# Fitting a minibinder to a DUF721 protein

The surface covered by this binder was a largely hydrophobic helical face, together with a neighbouring strand and a tail at the end of the chain. It belonged to a bacterial DUF721 domain-containing protein, and the binder was a four-helix miniprotein of 71 residues. All structures and binding effects described here were computed, not measured.

Target sequence: MQNTFQKQTDLNPVMEELAHSALGKIIQKARWLMTINRALQNILPAAFAPYCHVMNVDQSILIVGVSNAAIATRIKFISADLIRELHKQTEFVRIQTIHCKVCAKSVRY

Starting binder: SLAEKLELLAYIAYAAFDPGGPPAELAAIFAERMSPEEAERLADAFMEAYRRGDEARLQQLARRLEEVLEQ

The two are predicted to dock like this:
């Protein structure tokens, strides 16, 4: 057993990446995304906040799901301002770009 | 703290199923379809299973959460 990574799961590449780390990683990621989403909700204009949600962070890209193309357009127009506001908190300084994904309907299920 | 647990369930569902809707709407759906006690119990069960590394239990809980979405 390798001990190269003892902070979390320092295991062979098989054990952790798929079955175990996927589920544990989901909950850990959910908590992280909630933190970013709350920060974004405090910055967004109140008229648009209910229609936006943090979906993911990929490297330095914040992926924001939006209800329709009109909201996506508004987010694009203010994205530099949103990033500047997020950067007031040091834990978010790595976010450099906002990418919108339009979710055509509220919930598929 | 109920609101926090509903938001947790929403983000877990979002990360696990990619349901295509905003997490706030998912939280509202869960609040509509579960009693406060059921929602808190489910959120607590997720955290307990996560803490124990109980993968089979996490899968059961995730499937239960998906069933609530499909009501």
């Amino acid at each position: 057993m390798q001990n190269t990574f003892q902070k979390q799961t320092d295991l062979n590449p098989v054990m952790e990446e798929l079955a175990h780390s996927a589920l544990g990683k989901i909950i850990q990621k959910a908590r992280w995304l909630m933190t970013i989403n709350r920060a974004l909700q405090n910055i967004l204009p109140a008229a648009f906040a209910p229609y936006c949600h943090v979906m993911n962070v990929d490297q330095s890209i914040l992926i924001v799901g939006v209800s329709n193309a009109a909201i996506a357009t508004r987010i694009k127009f203010i994205s530099a301002d949103l990033i500047r506001e997020l950067h007031k908190q040091t834990e978010f300084v790595r976010i450099q770009t906002i990418h919108c994904k339009v979710c055509a309907k509220s919930v598929r299920y | 703290s109920l609101a926090e647990k509903l938001e947790l369930l929403a983000y877990i569902a979002y990360a696990a199923f990619d349901p295509g809707g905003p997490p706030a709407e998912l939280a509202a759906i869960f609040a509509e379809r579960m009693s406060p006690e059921e929602a808190e119990r489910l959120a607590d069960a997720f955290m307990e299973a996560y803490r124990r590394g109980d993968e089979a239990r996490l899968q059961q809980l995730a499937r239960r959460l998906e069933e609530v979405l499909e009501q």

Each step made one edit to the binder and was compared with the running best. Only predicted improvements were carried forward.

## Along the target's helical face

Step 1 was E7V, in helix 1, where the glutamate lay against target M34 and R38 and formed a salt bridge with the arginine. The edit was predicted to diminish binding. The variant could not be placed reliably on the target, but valine cannot form a salt bridge, which may explain the loss.

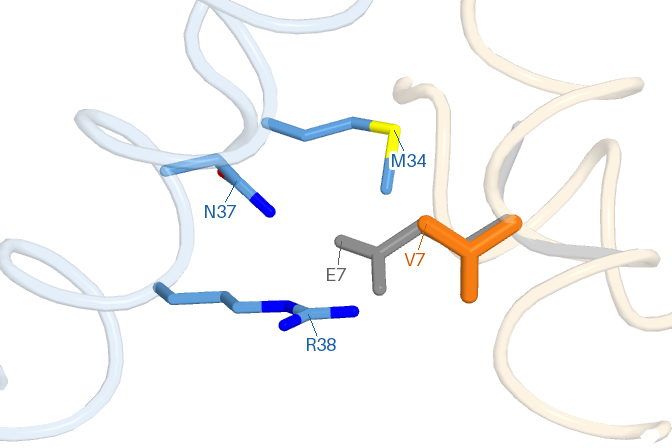
E7V laid onto the earlier pose near target M34, N37 and R38, with the old side chain gray, the new one orange and target residues blue. The close-ups each come from a single predicted structure, whose polar contacts are dashed; the text counts only contacts that most of the models share.

Step 2, Y50N, replaced a helix 3 tyrosine that rested on target G24 and I27. The variant was expected to be a weaker binder. Its position was uncertain too, though a short, polar asparagine would plausibly cover this nonpolar patch less well than a ring.

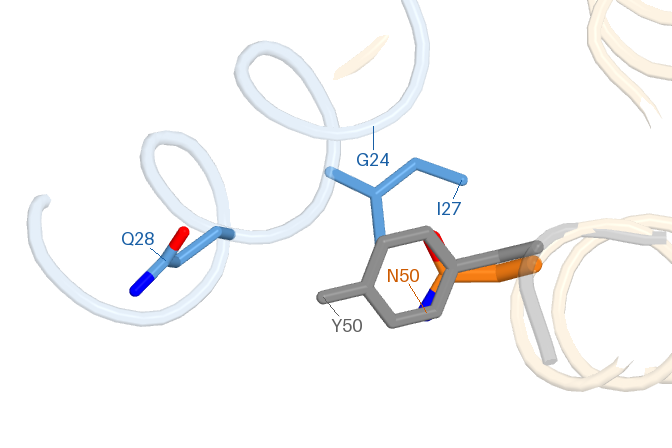
Y50N laid onto the earlier pose, beside target G24, I27 and Q28.

## The binder's first loop and helix 2

Step 3, P22S, changed a loop proline that touched target H53. It was predicted to boost binding and was carried forward. Serine kept that contact, while binder E7 gained a hydrogen bond to target N37 and binder A62 met target L23. A more flexible loop may have let the helices settle.

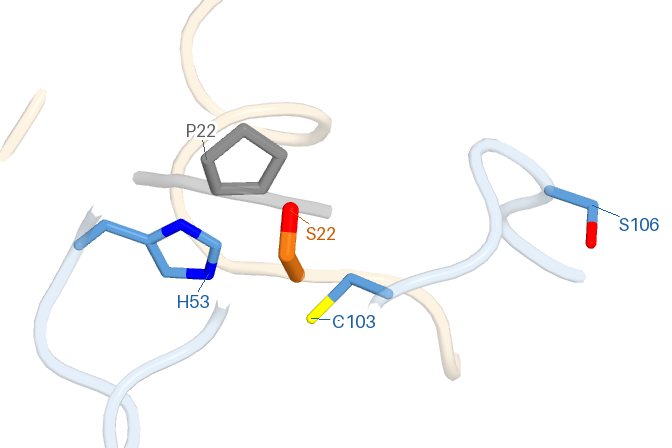
P22S with target H53, C103 and S106.

In step 4, A28E altered a helix 2 alanine with no lasting target contact. The edit was predicted to be advantageous and joined P22S in the running best. Glutamate made no lasting contact either, but the binder shifted. Its P23 reached target M55, its S22 left target H53, and its P19 lost both a contact with target Y109 and a backbone hydrogen bond to target R108. These changes did not clearly explain the gain.

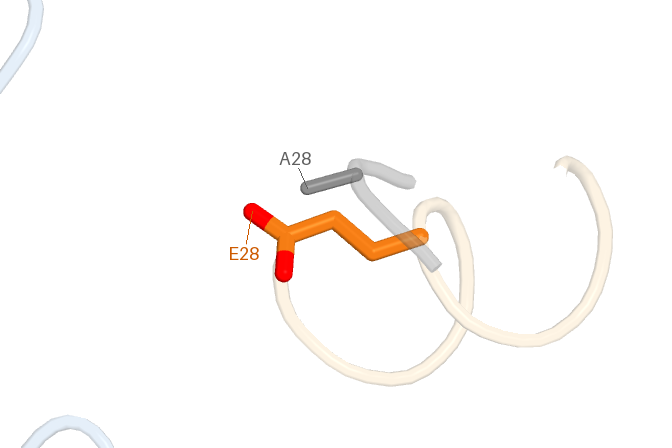
A28E, with no target residue near enough to draw.

Step 5 was S22D, at a serine that now only grazed target M55 and C103. It was predicted to diminish binding. Aspartate sat more firmly against both, but binder Y11 lost its packing against target V54, and binder A62 left target L23. The loop may suit a residue that is both flexible and uncharged.

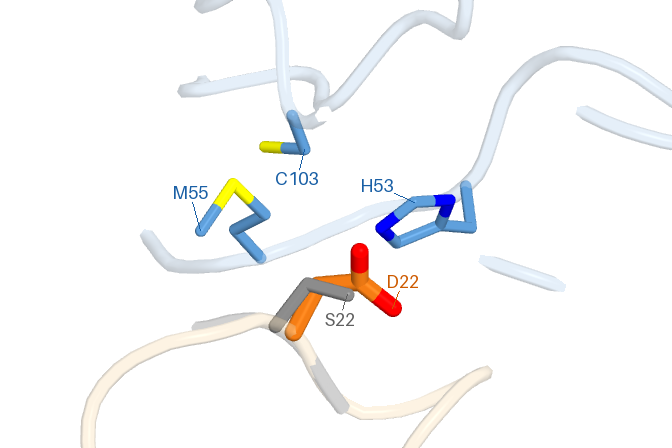
S22D with target H53, M55 and C103.

Step 6, E25L, replaced a helix 2 glutamate that brushed A104, K105 and S106 in the target's tail. It was predicted to be tolerated, with no real change. Leucine found no regular partner, suggesting that those light contacts had contributed little.

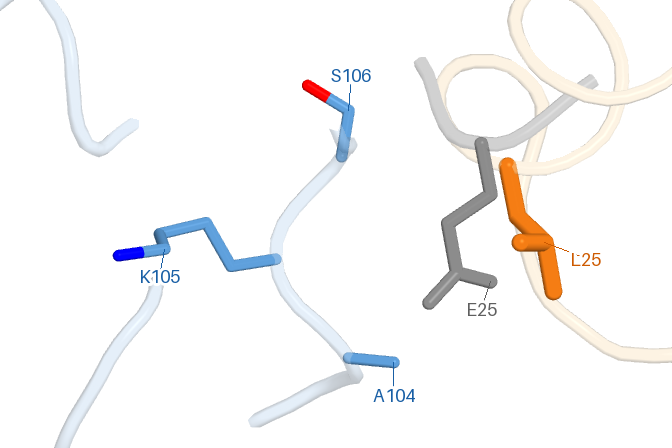
E25L with target A104, K105 and S106.

## The hydrophobic centre

Step 7, I12V, changed a helix 1 isoleucine lying against target I27 and A30. The variant was expected to be a weaker binder. Valine kept I27 but lost A30, although binder S22 regained target H53. Being one carbon smaller, it probably left a gap between the helices.

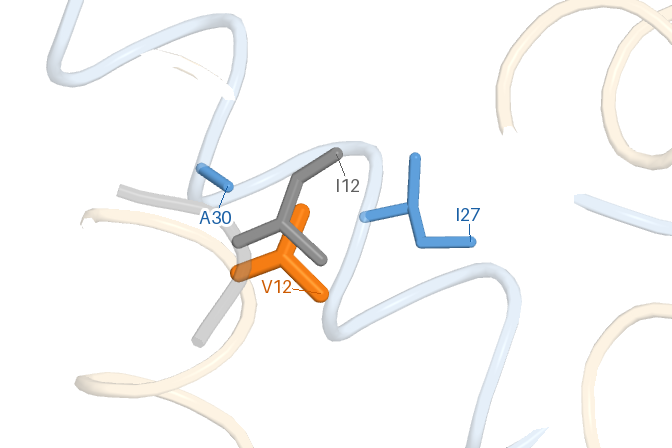
I12V with target I27 and A30.

Step 8, Y50M, returned to the tyrosine over target G24 and I27. The edit was predicted to be damaging. Methionine touched target I27 and Q28 but not G24, and binder A16 lost target I26. Taken with Y50N, this suggested that a flat ring suits the shallow surface over a glycine, which has no side chain.

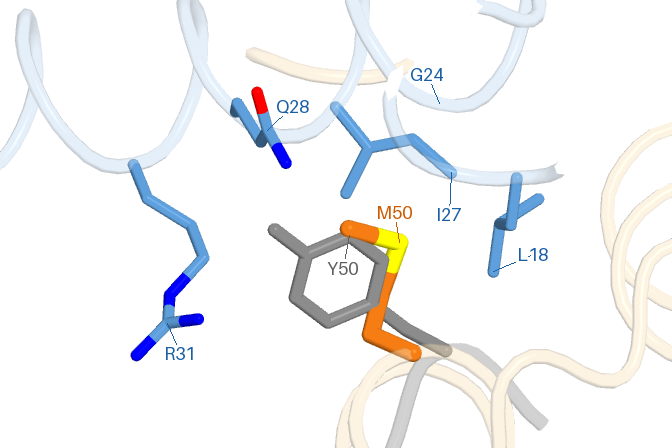
Y50M with target L18, G24, I27, Q28 and R31.

In step 9, L58K replaced a helix 4 leucine nestled against target L23 and I27. It was predicted to diminish binding sharply. Lysine reached the same residues, so the likely cost was chemical: a charged group pays to shed water, and hydrophobic neighbours offer little in return.

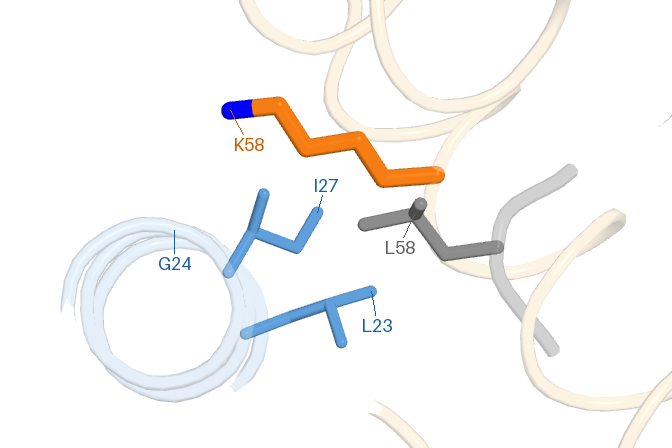
L58K with target L23, G24 and I27.

Step 10 was Y11E, in helix 1. The tyrosine lay among target A30, L33, M34 and V54 and hydrogen-bonded to the backbone of V54. This variant was expected to be a far weaker binder. No dependable arrangement of the complex emerged, but exchanging a large ring for a charge would presumably suit this nonpolar site poorly.

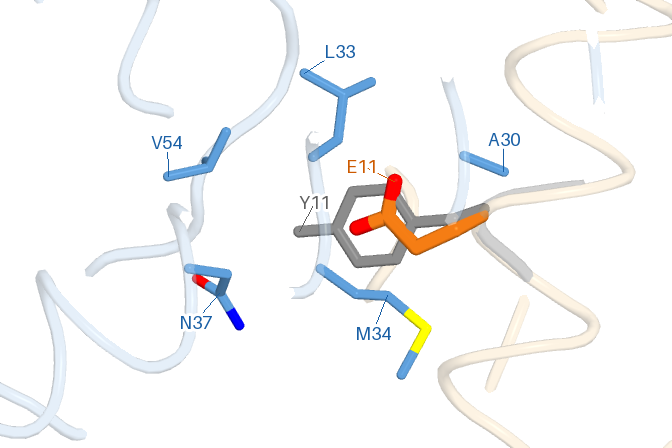
Y11E laid onto the earlier pose, among target A30, L33, M34, N37 and V54.

## Around the rim

Step 11, D54S, changed an aspartate in the loop before helix 4 that had no consistent contact with the target. It was predicted to leave binding about the same. Serine likewise stayed free, and renewed contact between binder S22 and target H53 brought no evident benefit.

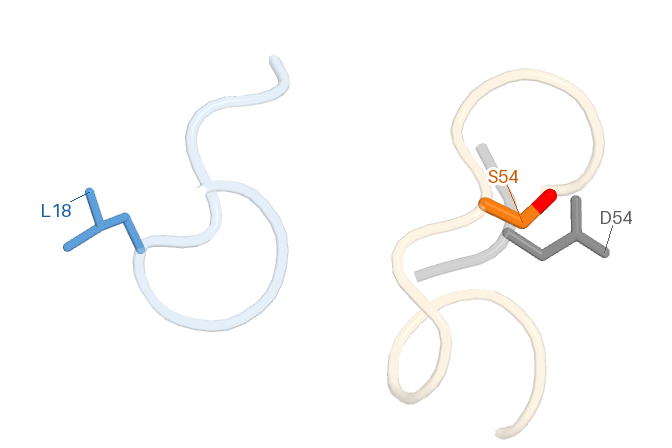
D54S near target L18.

Step 12, P23L, replaced the proline at the start of helix 2, which leaned on target M55. It was predicted to be very damaging. Leucine met target H53 instead, while binder A24 lost H53 and binder L58 lost target I27. Binder A15 gained target I26. Proline's compact, rigid ring may have helped seat the whole binder.

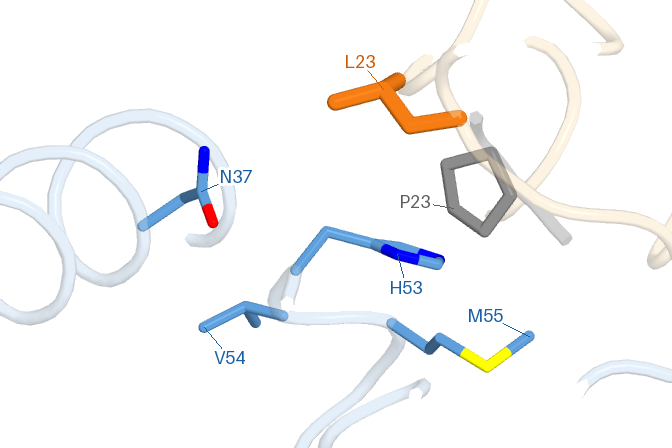
P23L with target N37, H53, V54 and M55.

Step 13, E25H, revisited the glutamate skimming target A104, K105 and S106. The edit was predicted to be tolerated, without a gain. Histidine settled against target S106, but with glutamate, leucine and histidine faring alike, this position appeared permissive.

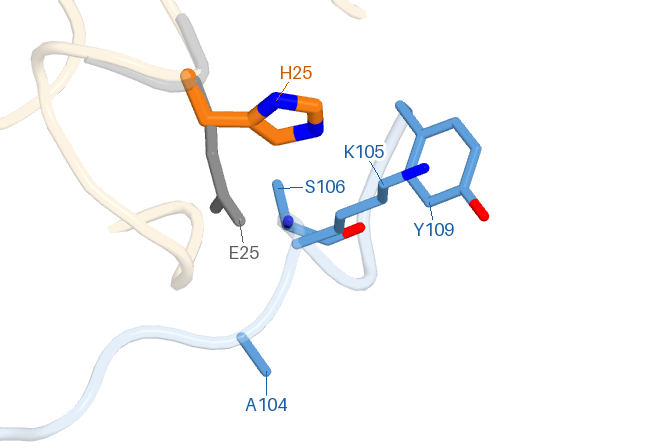
E25H with target A104, K105, S106 and Y109.

Step 14 was D54N, again at the loop aspartate that lacked a target partner. Predicted binding hardly moved. As with serine, the new residue stayed clear while binder S22 touched target H53, so the charge here seemed dispensable.

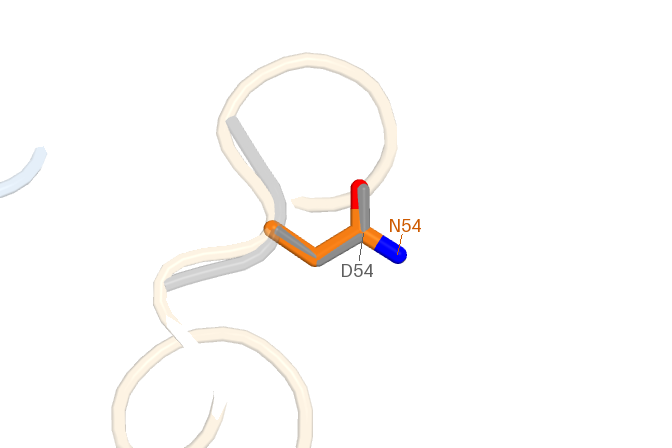
D54N with the old binder laid onto the new pose and no target residue near enough to draw.

## Helix 1 and its neighbours

Step 15, A16F, changed a helix 1 alanine that sat against target I26. The variant was expected to be a much weaker binder. Phenylalanine reached target L23, I26 and I27, and binder E55 gained target L23, but binder L58 lost target I27 and binder A62 lost target L23. The ring probably crowded a patch that helix 4 already served.

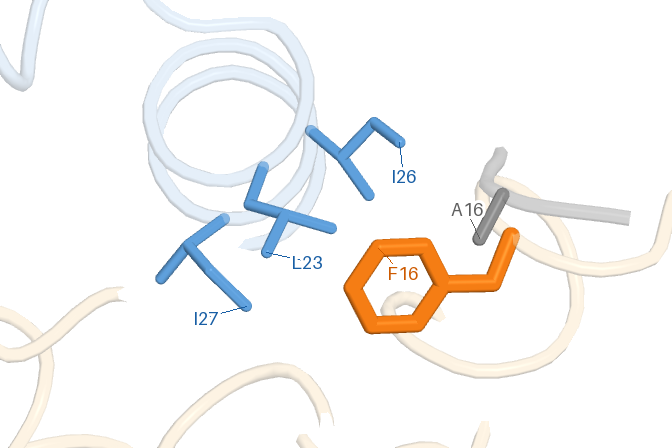
A16F with target L23, I26 and I27.

Step 16, Y11M, replaced the tyrosine spanning target A30, L33, M34 and V54. It was predicted to diminish binding. Methionine kept A30 and L33 but gave up M34, V54 and the backbone hydrogen bond, and target I26 switched from binder A16 to A15. The penalty was smaller than with glutamate, suggesting that a hydrophobic chain could do part of tyrosine's job.

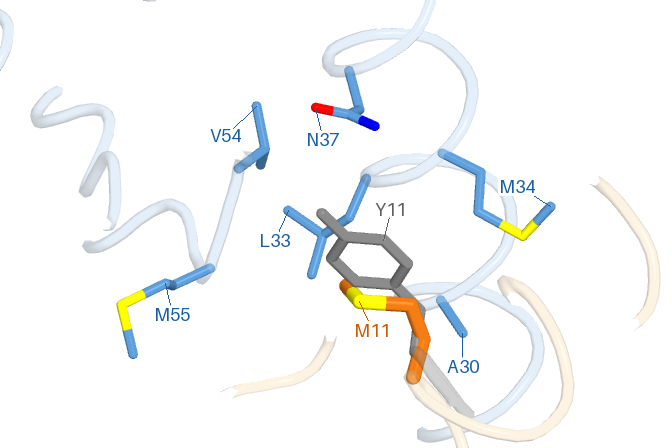
Y11M with target A30, L33, M34, N37, V54 and M55.

In step 17, A24S altered a helix 2 alanine touching target H53. The edit was predicted to be damaging. Serine held that contact, but binder P23 lost target M55 and binder A62 lost target L23. Its polarity or lower preference for helices may have unsettled the fit.

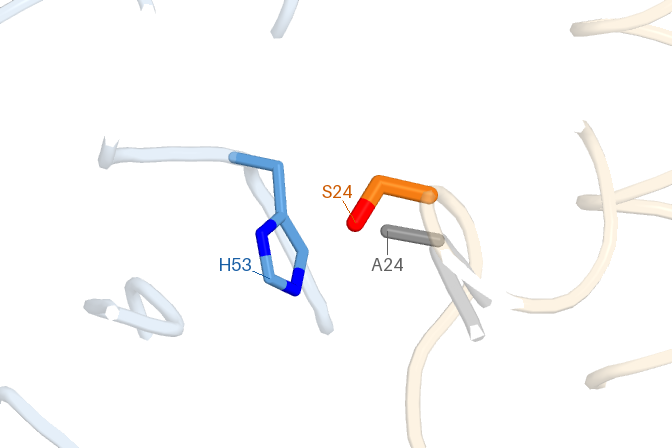
A24S beside target H53.

Step 18, A15L, changed a helix 1 alanine that only just reached target I26. It was predicted to boost binding greatly and joined P22S+A28E in the running best. Leucine lay against target I26, K29, A30 and L33, with no contacts lost elsewhere. It probably filled a largely nonpolar hollow that alanine had left open.

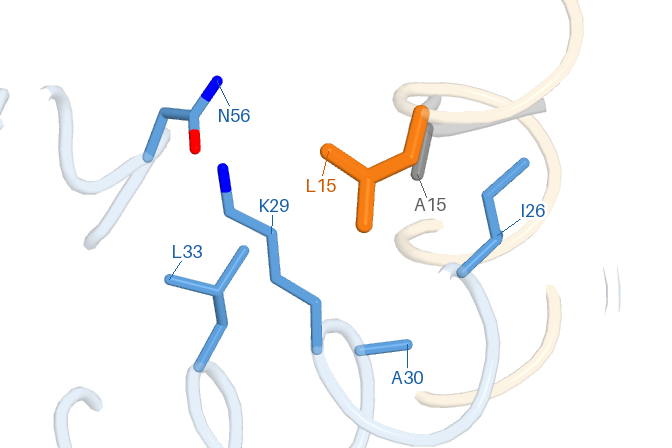
A15L with target I26, K29, A30, L33 and N56.

Step 19, A49E, replaced a helix 3 alanine in faint contact with target L18. It was predicted to be tolerated but no better, so the running best stood. Glutamate made no lasting contact, as would suit a position facing water, while binder E55 picked up target S21.

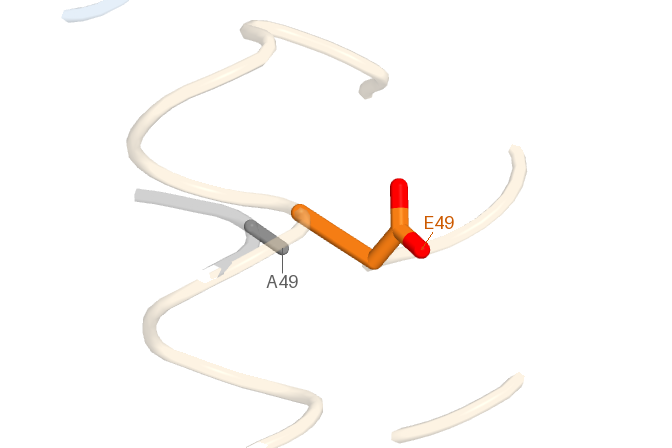
A49E, with no target residue near enough to draw.

## The interface as a whole

The best design overall was A15L+P22S+A28E. It was expected to be a far stronger binder than the start, and its interface was modelled with confidence.

Final binder: SLAEKLELLAYIAYLAFDPGGSPAELAEIFAERMSPEEAERLADAFMEAYRRGDEARLQQLARRLEEVLEQ

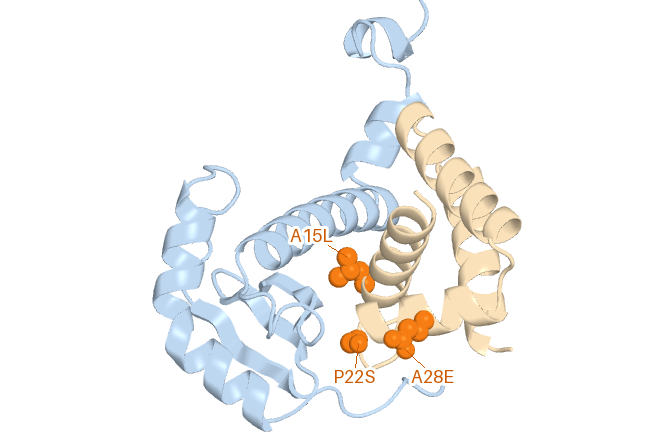
The final complex, with the target pale blue, the binder pale orange and side chains that differ from the start as orange spheres.

The predictions favored closely fitted hydrophobic side chains along the target's helical face. On the binder, that meant Y11 for its ring and its hydrogen bond to the backbone of target V54, and L15 to fill the space between target I26 and L33. Around target I27, they favored the full length of binder I12, the aromatic ring of Y50 and the uncharged chain of L58.

At the edges, they preferred glutamate to valine at binder position 7, near target N37 and R38, and the small, neutral binder residues S22, P23 and A24 against target H53 and M55. Binder E28 was favored for no clear structural reason, while positions 25, 49 and 54 accepted the edits tried.

The predictions weighed most heavily against glutamate at binder position 11, lysine at 58, and extra bulk at 16 or 23. They favored keeping charge out of the hydrophobic centre and adding size only where it left neighbouring contacts intact.